Researcher: The site on this target, the propanediol dehydratase reactivation protein from Enterobacteriaceae, sets a helix bearing aromatic and aliphatic side chains among polar, charged loops and strands. An antibody Fv has to cover the greasy part without leaving nearby polar groups unpartnered.

The target sequence is MESNHNLPAIVITTLGCHISEWQHVLLGIEEEGIPWVVQEQEAGEVIYQAWLAASRSPLLVGIACDREKLIVHYKNLPHQRRFLR

The starting Fv is VH: DVQLQESGPSLVKPSQTLSLTCSVTGDSVASDGWSWIRKFPGNRLEYMGYVIFYDETKYNPSLKSRISITRDTSKNQYYLDLNSVTTEDTATYYCANFAFEYWGQGTLVTVSA VL: DIVLTQSPATLSVTPGNSVSLSCRASQSVYKNLHWYQQKSHESPRLLIKFASTLESGIPSRFSGSGSGTDFTLSINSVETEDFGMYFCQQVNSFPWTFGGGTKLEIK

Backbone model:
């Protein structure tokens, strides 16, 4: 991916987990045709990282997840949706 | 331009509650998360805690029984209350946003009999 | 709590020379580390986020490197406005914690 700045994309930060562990939650985003980019990290605090992911997204929507939680942050509202295992 | 400014008393007596205000201009308090940080004599910094939307907070465990962070979106302000202070709470207190991009100029609070 | 140890405590340098400041963490913080400058009577100023990303508006003579437990802030060709305190901060595990600081002063 040469330039993510030119594409309207949701930024997803994974924190010590694989994105497939949350596939059921993410299926709705795929059905809407909204692209995403995944940034893998080994660790981090999930609420803080969701905030930062939204700031890096041209759409101002960011997602962060670890093995227990997935957080969707909508920066321009603002609002969060939180999913637990 | 986002600007933050601390206000409140510069002198507080032991056992009282330290109450500070952070006034935010250039952005809405509702649109970000907000932190309190303090710097002790000798240049030691301590992260105290934050408040984010829906008034959710998280506090440094070292302070959790004494600290309260609140916000008032209609006044575009957020607040620190620190109960039962001692001379060890003498410090310069800073407000900052959640990503630490914007800081207030700091206010020195002295706790003294 | 994760302890961050900064060294040296004080660093004396002639303007024009380059310096490196160290921050070591008691356990891995991966790349979840920020660097700040604080001059006398001023608030902290974010310089470097996530170990190596330069904050907008910060001169390019500042750079950061490292991951895990060992981090470096480098200042290429120190200028007189660079003198002051420098702090590292970890944002990997709550509570966030800061290092004890390095004072950069004129030689």
């Amino acid at each position: 991916m040469e330039s993510n700045h030119n594409l309207p994309a949701i930024v997803i930060t994974t924190l010590g987990c694989h994105i497939s562990e949350w596939q059921h939650v993410l299926l709705g985003i795929e059905e809407e045709g909204i692209p995403w980019v995944v940034q893998e990290q080994e660790a981090g605090e999930v609420i803080y990282q969701a905030w930062l992911a939204a700031s890096r997204s041209p759409l101002l929507v960011g997602i962060a997840c670890d093995r227990e939680k997935l957080i969707v942050h909508y920066k321009n509202l603002p609002h969060q949706r939180r999913f637990l295992r | 331009d986002v600007q933050l400014q601390e206000s409140g008393p510069s002198l507080v007596k032991p056992s009282q509650t330290l109450s500070l205000t952070c006034s935010v201009t250039g952005d809405s308090v509702a649109s970000d998360g907000w932190s309190w940080i303090r710097k002790f004599p000798g240049n030691r910094l301590e992260y105290m805690g934050y408040v984010i939307f829906y008034d959710e907070t998280k506090y440094n465990p070292s302070l959790k029984s004494r600290i309260s962070i609140t916000r008032d979106t209609s006044k575009n302000q957020y607040y620190l209350d620190l109960n039962s202070v001692t001379t060890e709470d003498t410090a310069t207190y800073y407000c900052a946003n959640f990503a630490f991009e914007y800081w207030g100029q700091g206010t020195l609070v002295t706790v003294s009999a | 709590d994760i302890v961050l140890t900064q060294s040296p405590a004080t660093l004396s340098v002639t303007p024009g020379n380059s310096v490196s400041l160290s921050c070591r963490a008691s356990q891995s913080v991966y790349k979840n580390l920020h660097w700040y400058q604080q001059k006398s009577h001023e608030s902290p100023r974010l310089l470097i986020k996530f170990a190596s990303t330069l904050e907008s508006g910060i001169p390019s003579r500042f750079s950061g490197s490292g991951s895990g437990t060992d981090f470096t802030l480098s200042i290429n060709s120190v200028e007189t406005e660079d003198f002051g305190m420098y702090f590292c901060q970890q944002v990997n595990s709550f509570p966030w914690t800061f290092g004890g600081g390095t004072k950069l002063e004129i030689k």

Modeller: All structures here are models, and computation, not measurement, decides whether an edit strengthens, weakens or maintains binding. Numbering is sequential along each chain. Each mutant is compared with the parent sequence, the best design up to that point.

Researcher: True or false: heavy Asp32→Tyr, in CDR-H1, would outperform the parent sequence.

Modeller: False, it is predicted to bind far worse. The aspartate hydrogen-bonds to target Trp51, and the mutant has no reliable docked arrangement. A bulky phenol is probably a poor substitute for a compact acceptor beside that indole.

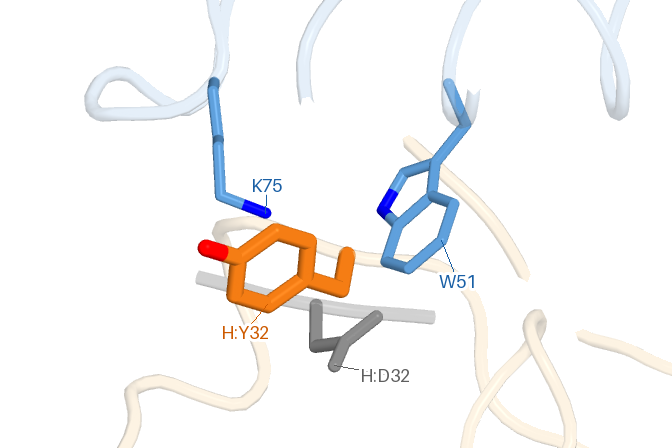
Heavy Asp32→Tyr near target Trp51 and Lys75, with the old side chain gray, the new one orange and target residues blue. The close-ups each come from a single predicted structure, whose polar contacts are dashed; some don't hold up in repeat predictions, and the text doesn't count them.

Researcher: What is the expected outcome of heavy Glu56→His, in CDR-H2?

Modeller: Likely much impaired. The glutamate forms a salt bridge with Arg82 on a target strand, and with histidine the complex cannot be placed with confidence. A mostly neutral imidazole presumably cannot replace that charge pairing.

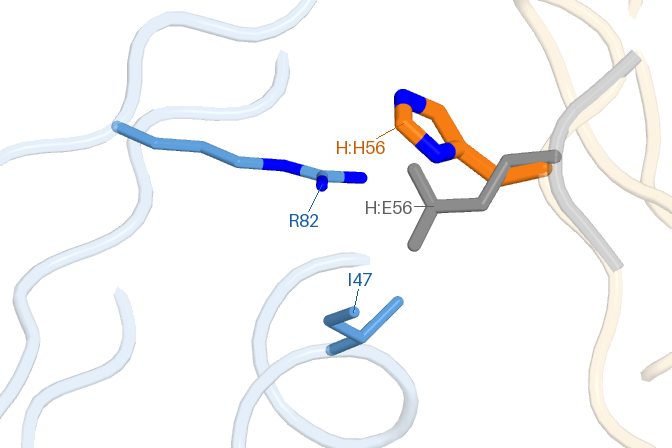
Heavy Glu56→His, laid onto the parent's pose, with target Ile47 and Arg82.

Researcher: Would the antibody bind better or worse after heavy Glu56→Gln?

Modeller: Far worse, by prediction, and again the pose is uncertain. Glutamine keeps glutamate's length and can hydrogen-bond, so the negative charge facing target Arg82 seems to be what counts.

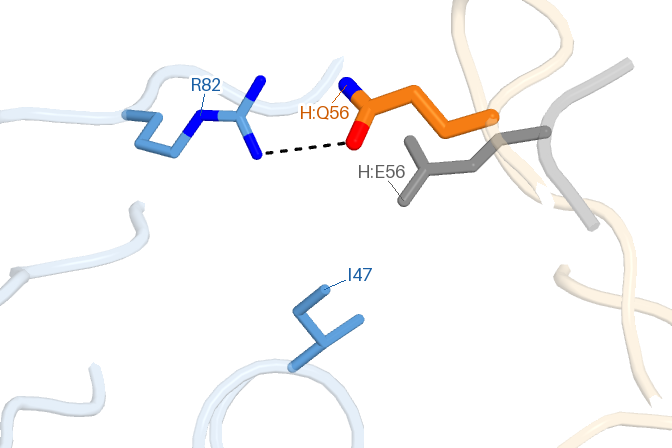
Heavy Glu56→Gln with target Ile47 and Arg82.

Researcher: Would heavy Phe98→Ile, in CDR-H3, beat the parent sequence?

Modeller: No, it is expected to fall far behind. The phenylalanine lies against Ile47, Tyr48 and Trp51 on the target helix, whereas the mutant has no trustworthy pose. Isoleucine is also hydrophobic, which suggests that the broad, flat ring matters.

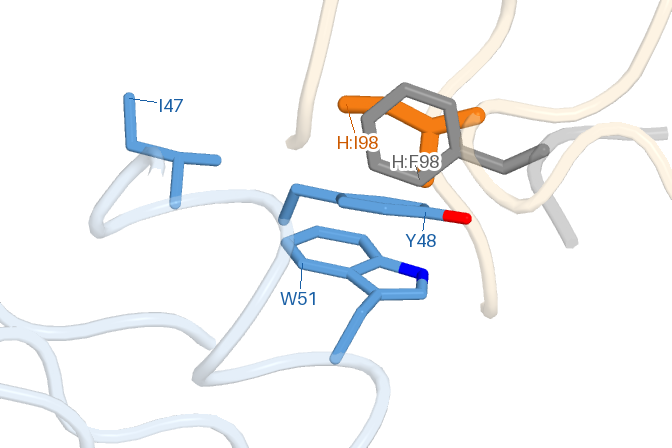
Heavy Phe98→Ile with target Ile47, Tyr48 and Trp51.

Researcher: What should we expect from heavy Phe53→Val with heavy Phe98→Gln?

Modeller: Likely impaired, with the docking unresolved. Heavy Phe53, in CDR-H2, rests on target Trp51, His73 and Gln80, so this mutant gives up both that ring and the one against the helix. Either loss could be responsible, and the contacts do not explain why the drop is milder than with heavy Phe98→Ile alone.

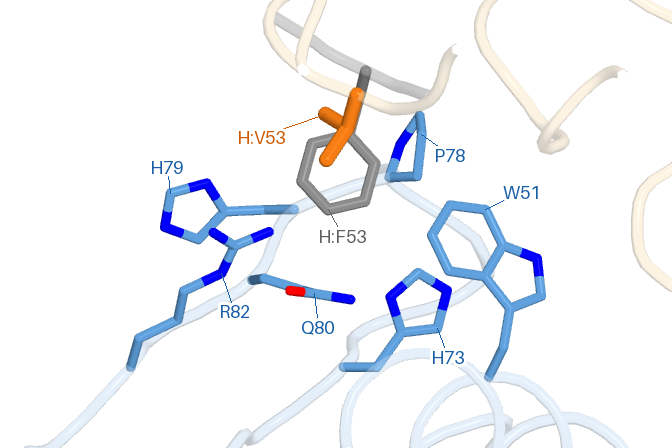
Heavy Phe53→Val, laid onto the parent's pose, with target Trp51, His73, Pro78, His79, Gln80 and Arg82.

Researcher: Better or worse after heavy Ala99→Ile with light Asn92→Gln?

Modeller: Better, in the prediction, so both edits enter the parent sequence. In CDR-H3, the alanine only grazes target Tyr48 and Leu52, while isoleucine nestles against both and Trp51. Light position 92, in CDR-L3, skims the target's Ala43–Glu45 loop either way. Heavy Tyr54 also trades packing against target His79 for a hydrogen bond to the target Gln80 backbone. Fuller coverage of the helix is a plausible cause, though the edits are not separated.

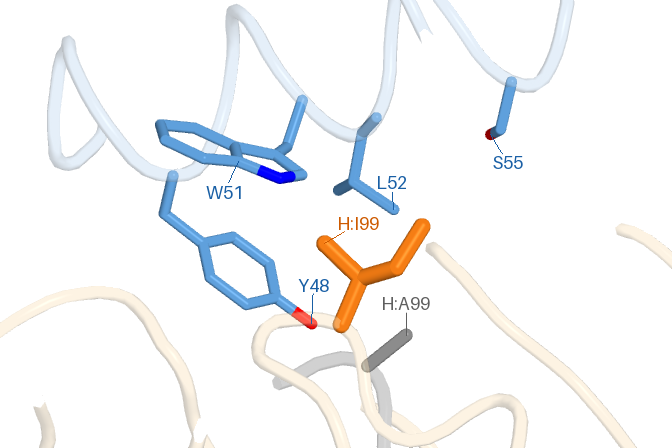
Heavy Ala99→Ile with target Tyr48, Trp51, Leu52 and Ser55.

Researcher: True or false: heavy Phe100→Leu improves on this parent sequence.

Modeller: False, predicted binding is far poorer. This CDR-H3 ring sits against target Tyr48, and the leucine mutant finds no dependable pose. Ring-to-ring contact probably supplies something a branched chain cannot.

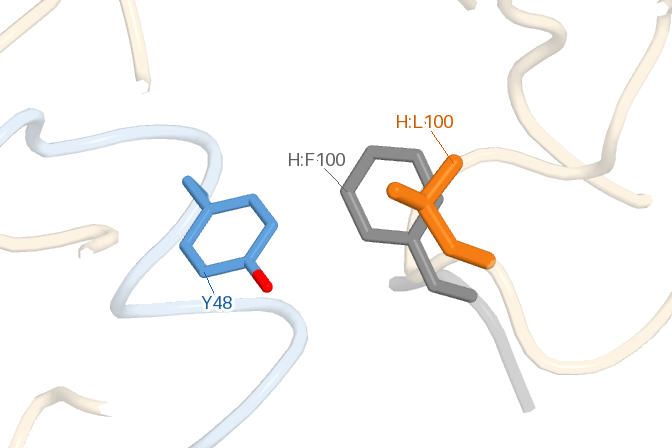
Heavy Phe100→Leu with target Tyr48.

Researcher: What is the outlook for light Tyr30→Gly with light Asn32→Ile, both in CDR-L1?

Modeller: Likely impaired. The tyrosine covers target Glu42 and Ala43, where glycine keeps no lasting contact. The asparagine hydrogen-bonds to target Gln49 and the Ala43 backbone, which an isoleucine side chain cannot do; it merely brushes target Gln41 and Gln49. Contacts gained elsewhere, including a salt bridge from heavy Lys58 to target Glu45, apparently do not compensate.

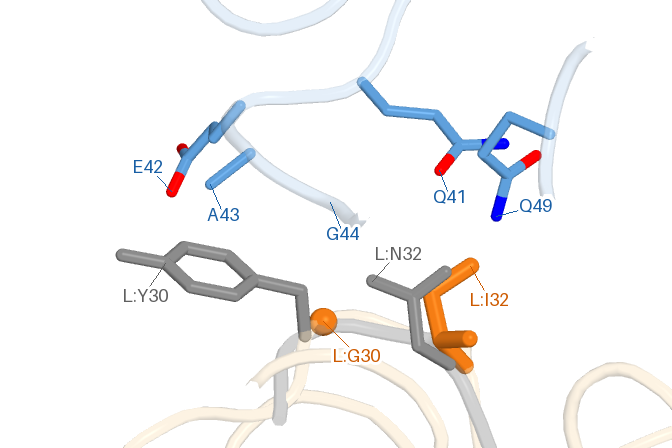
Light Asn32→Ile and Tyr30→Gly with target Gln41, Glu42, Ala43, Gly44 and Gln49.

Researcher: Does light Phe50→Met, in CDR-L2, help or hurt?

Modeller: It is predicted to help, and it joins the parent sequence. The ring lies against target Tyr48 and Leu52 in the starting model, but in the current parent it just grazes target Arg56. Methionine settles against target Leu52, although light Trp96 loses contact with target Glu45. A flexible hydrophobic chain may fit this part of the helix more easily than a rigid ring.

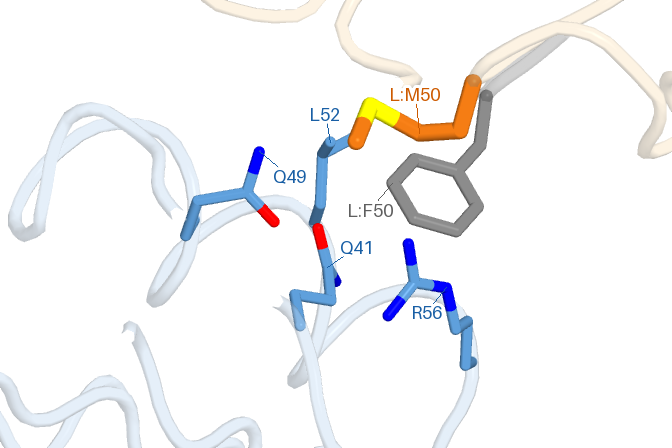
Light Phe50→Met with target Gln41, Gln49, Leu52 and Arg56.

Researcher: True or false: heavy Ala30→Ser with light Gln92→Ala would outperform the parent sequence.

Modeller: False, the two are predicted to roughly tie, so neither edit is kept. Heavy position 30, in CDR-H1, hardly reaches target Pro78 with either residue. The glutamine, now resting on target Ala43, gives way to an alanine that skims target Gly44 and Glu45. Meanwhile target Glu45 gains a hydrogen bond from the light Phe94 backbone and contact with light Trp96, perhaps offsetting that loss.

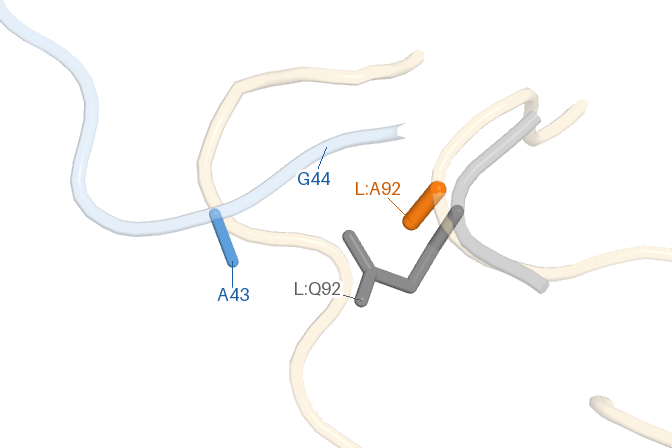
Light Gln92→Ala with target Ala43 and Gly44.

Researcher: What is expected of heavy Ile52→Asn with heavy Ile99→Ala?

Modeller: Likely much impaired. Heavy Ile52, in CDR-H2, presses against target Ile47 and Trp51, which asparagine scarcely reaches. Heavy Ala99 leaves only glancing contact with target Tyr48 and Leu52, and none with Trp51. Both edits strip hydrophobic cover from the helix, a likely cause, but their shares are unknown.

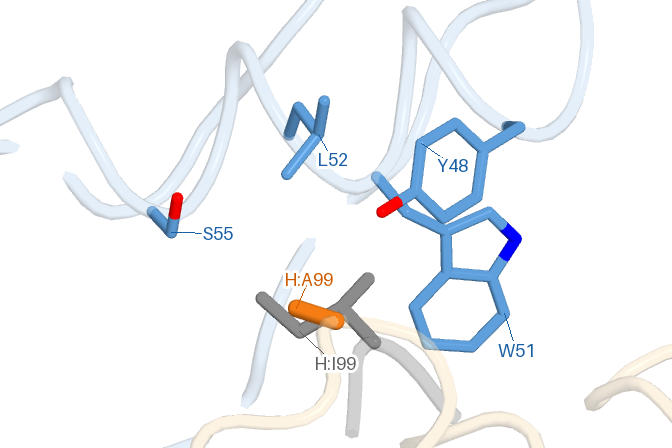
Heavy Ile99→Ala with target Tyr48, Trp51, Leu52 and Ser55.

Researcher: Better or worse after heavy Tyr54→Trp with light Gln92→Asn?

Modeller: Better, as modelled, and the parent sequence takes both. In CDR-H2, tyrosine's hydrogen bond to the target Gln80 backbone gives way to an indole lying against target Gln80 and Arg82. Light position 92 returns to its original asparagine, loosening contact with target Ala43, and the light Phe94 backbone hydrogen-bonds to target Glu45. A large aromatic face suits arginine, but the gain belongs to the pair.

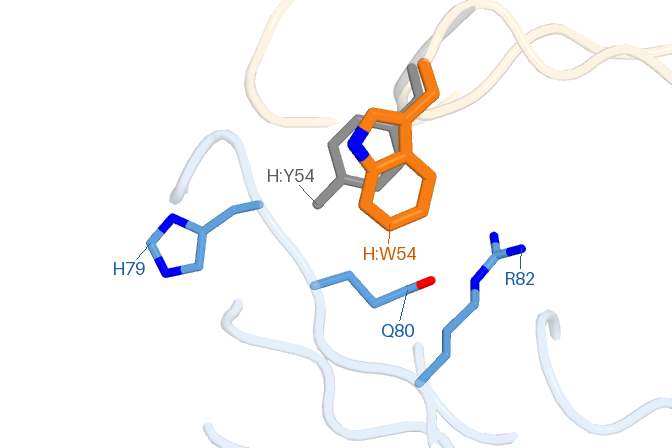
Heavy Tyr54→Trp with target His79, Gln80 and Arg82.

Researcher: Would heavy Gly33→Pro with heavy Phe53→Tyr surpass this parent sequence?

Modeller: No, it is predicted to do far worse. In CDR-H1, proline meets target Trp51 more fully than glycine does. However, the tyrosine keeps only target Pro78 and His79, losing phenylalanine's contacts with Trp51, His73 and Gln80. Hydrogen bonds from heavy Ser31 to the target Asn76 backbone and from light Phe94 to target Glu45 also vanish. The rigid proline or the added hydroxyl may displace the loops.

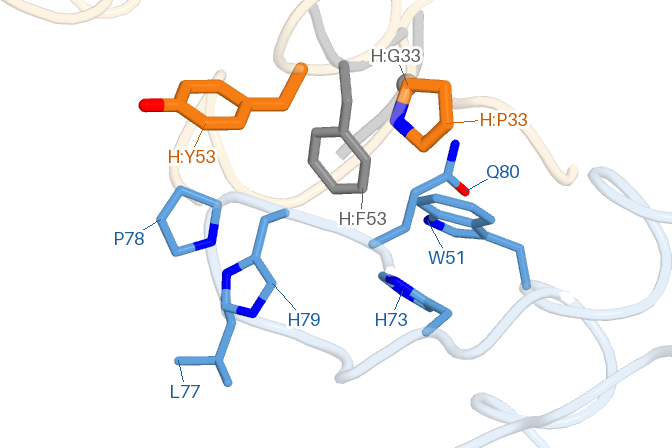
Heavy Phe53→Tyr and Gly33→Pro with target Trp51, His73, Leu77, Pro78, His79 and Gln80.

Researcher: What is the forecast for heavy Glu56→Ser with light Asn32→His?

Modeller: Likely much impaired. The histidine keeps the hydrogen bond to the target Ala43 backbone and swaps target Gln49 for Gln41. Serine loses the salt bridge to target Arg82, and heavy Trp54 slips off that arginine too. This fits the earlier cost of removing the charge, though the histidine may contribute.

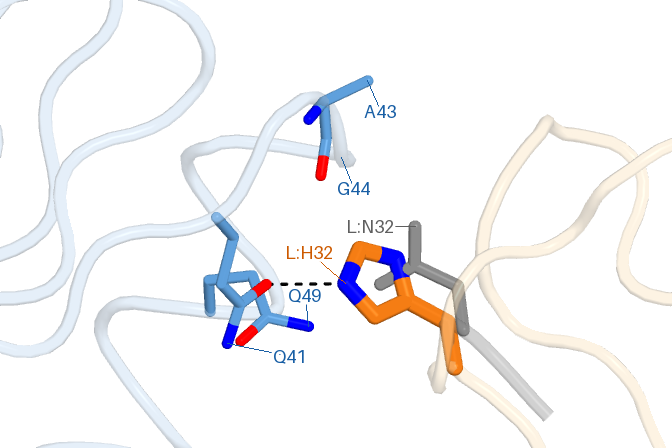
Light Asn32→His with target Gln41, Ala43, Gly44 and Gln49.

Researcher: Would binding be better or worse after heavy Gly33→Lys with light Val91→Tyr?

Modeller: Far worse, the prediction says. Lysine leans on target Trp51, which glycine only grazes, and the CDR-L3 tyrosine extends valine's contact with target Tyr48 to Leu52. Yet heavy Phe53 comes off target Trp51 and His73, and heavy Ser31 loses its hydrogen bond. The proline mutant shows these losses too, hinting that a side chain at heavy position 33 crowds its neighbors, though neither mutant isolates it.

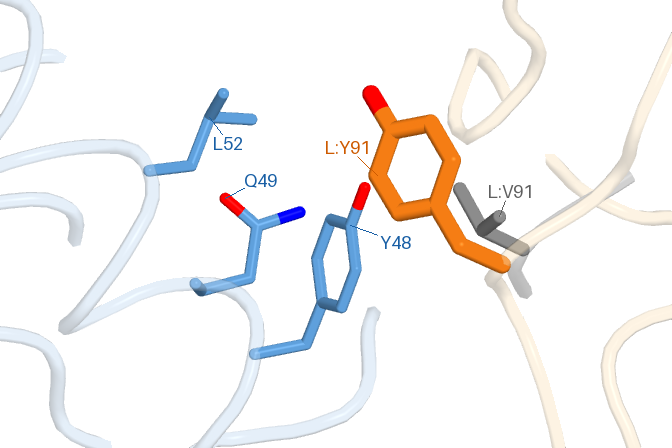
Light Val91→Tyr with target Tyr48, Gln49 and Leu52.

Researcher: True or false: heavy Ser31→Thr, in CDR-H1, would outperform the parent sequence.

Modeller: False, a near tie is predicted, and serine stays. Both residues rest against target Asn76 and Leu77. Threonine drops the hydrogen bond to the target Asn76 backbone but reaches target Pro78, apparently an even trade.

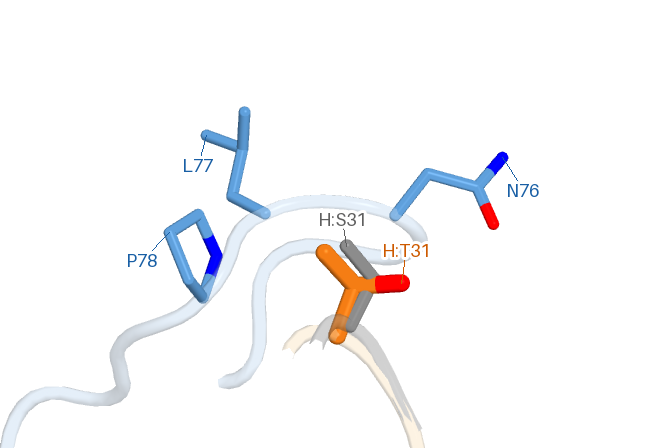
Heavy Ser31→Thr with target Asn76, Leu77 and Pro78.

Researcher: Which design comes out best overall?

Modeller: The one carrying heavy Tyr54→Trp, heavy Ala99→Ile and light Phe50→Met. It is predicted to bind far better than the start, with a confidently modelled interface.

Its sequence is VH: DVQLQESGPSLVKPSQTLSLTCSVTGDSVASDGWSWIRKFPGNRLEYMGYVIFWDETKYNPSLKSRISITRDTSKNQYYLDLNSVTTEDTATYYCANFIFEYWGQGTLVTVSA VL: DIVLTQSPATLSVTPGNSVSLSCRASQSVYKNLHWYQQKSHESPRLLIKMASTLESGIPSRFSGSGSGTDFTLSINSVETEDFGMYFCQQVNSFPWTFGGGTKLEIK

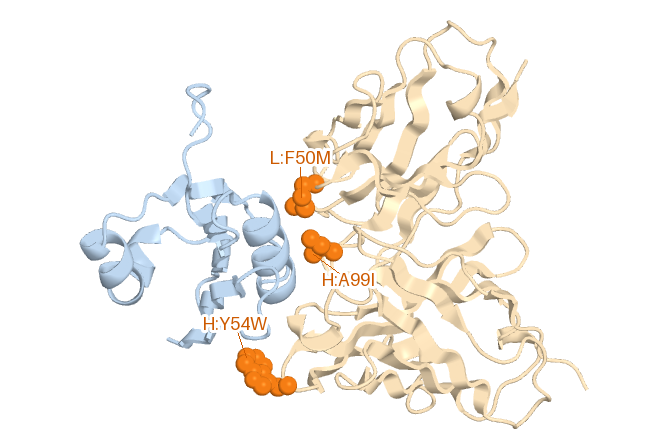
The whole final complex, target pale blue and binder pale orange, with side chains that differ from the start as orange spheres.

Researcher: So what does this target want from a binder?

Modeller: The predictions favor close hydrophobic cover over target Ile47, Tyr48, Trp51 and Leu52. That means aromatic rings at heavy 98 and 100, flexible methionine at light 50 and, judging from paired edits, isoleucines at heavy 52 and 99 and phenylalanine at heavy 53.

Around that patch, they favor a negative charge at heavy 56 for target Arg82, probably with tryptophan at heavy 54 alongside, and a compact acceptor at heavy 32 for target Trp51. Light Tyr30 and Asn32 appear to suit the target loop around Ala43. Heavy 30, heavy 31 and light 92 seem to tolerate modest changes.

They argue against neutralizing heavy Glu56, putting a bulky ring at heavy 32, or replacing the phenylalanines at heavy 98 and 100 with aliphatic chains. More tentatively, they disfavor enlarging heavy Gly33 or light Val91, since those mutants gain local contact while losing it elsewhere.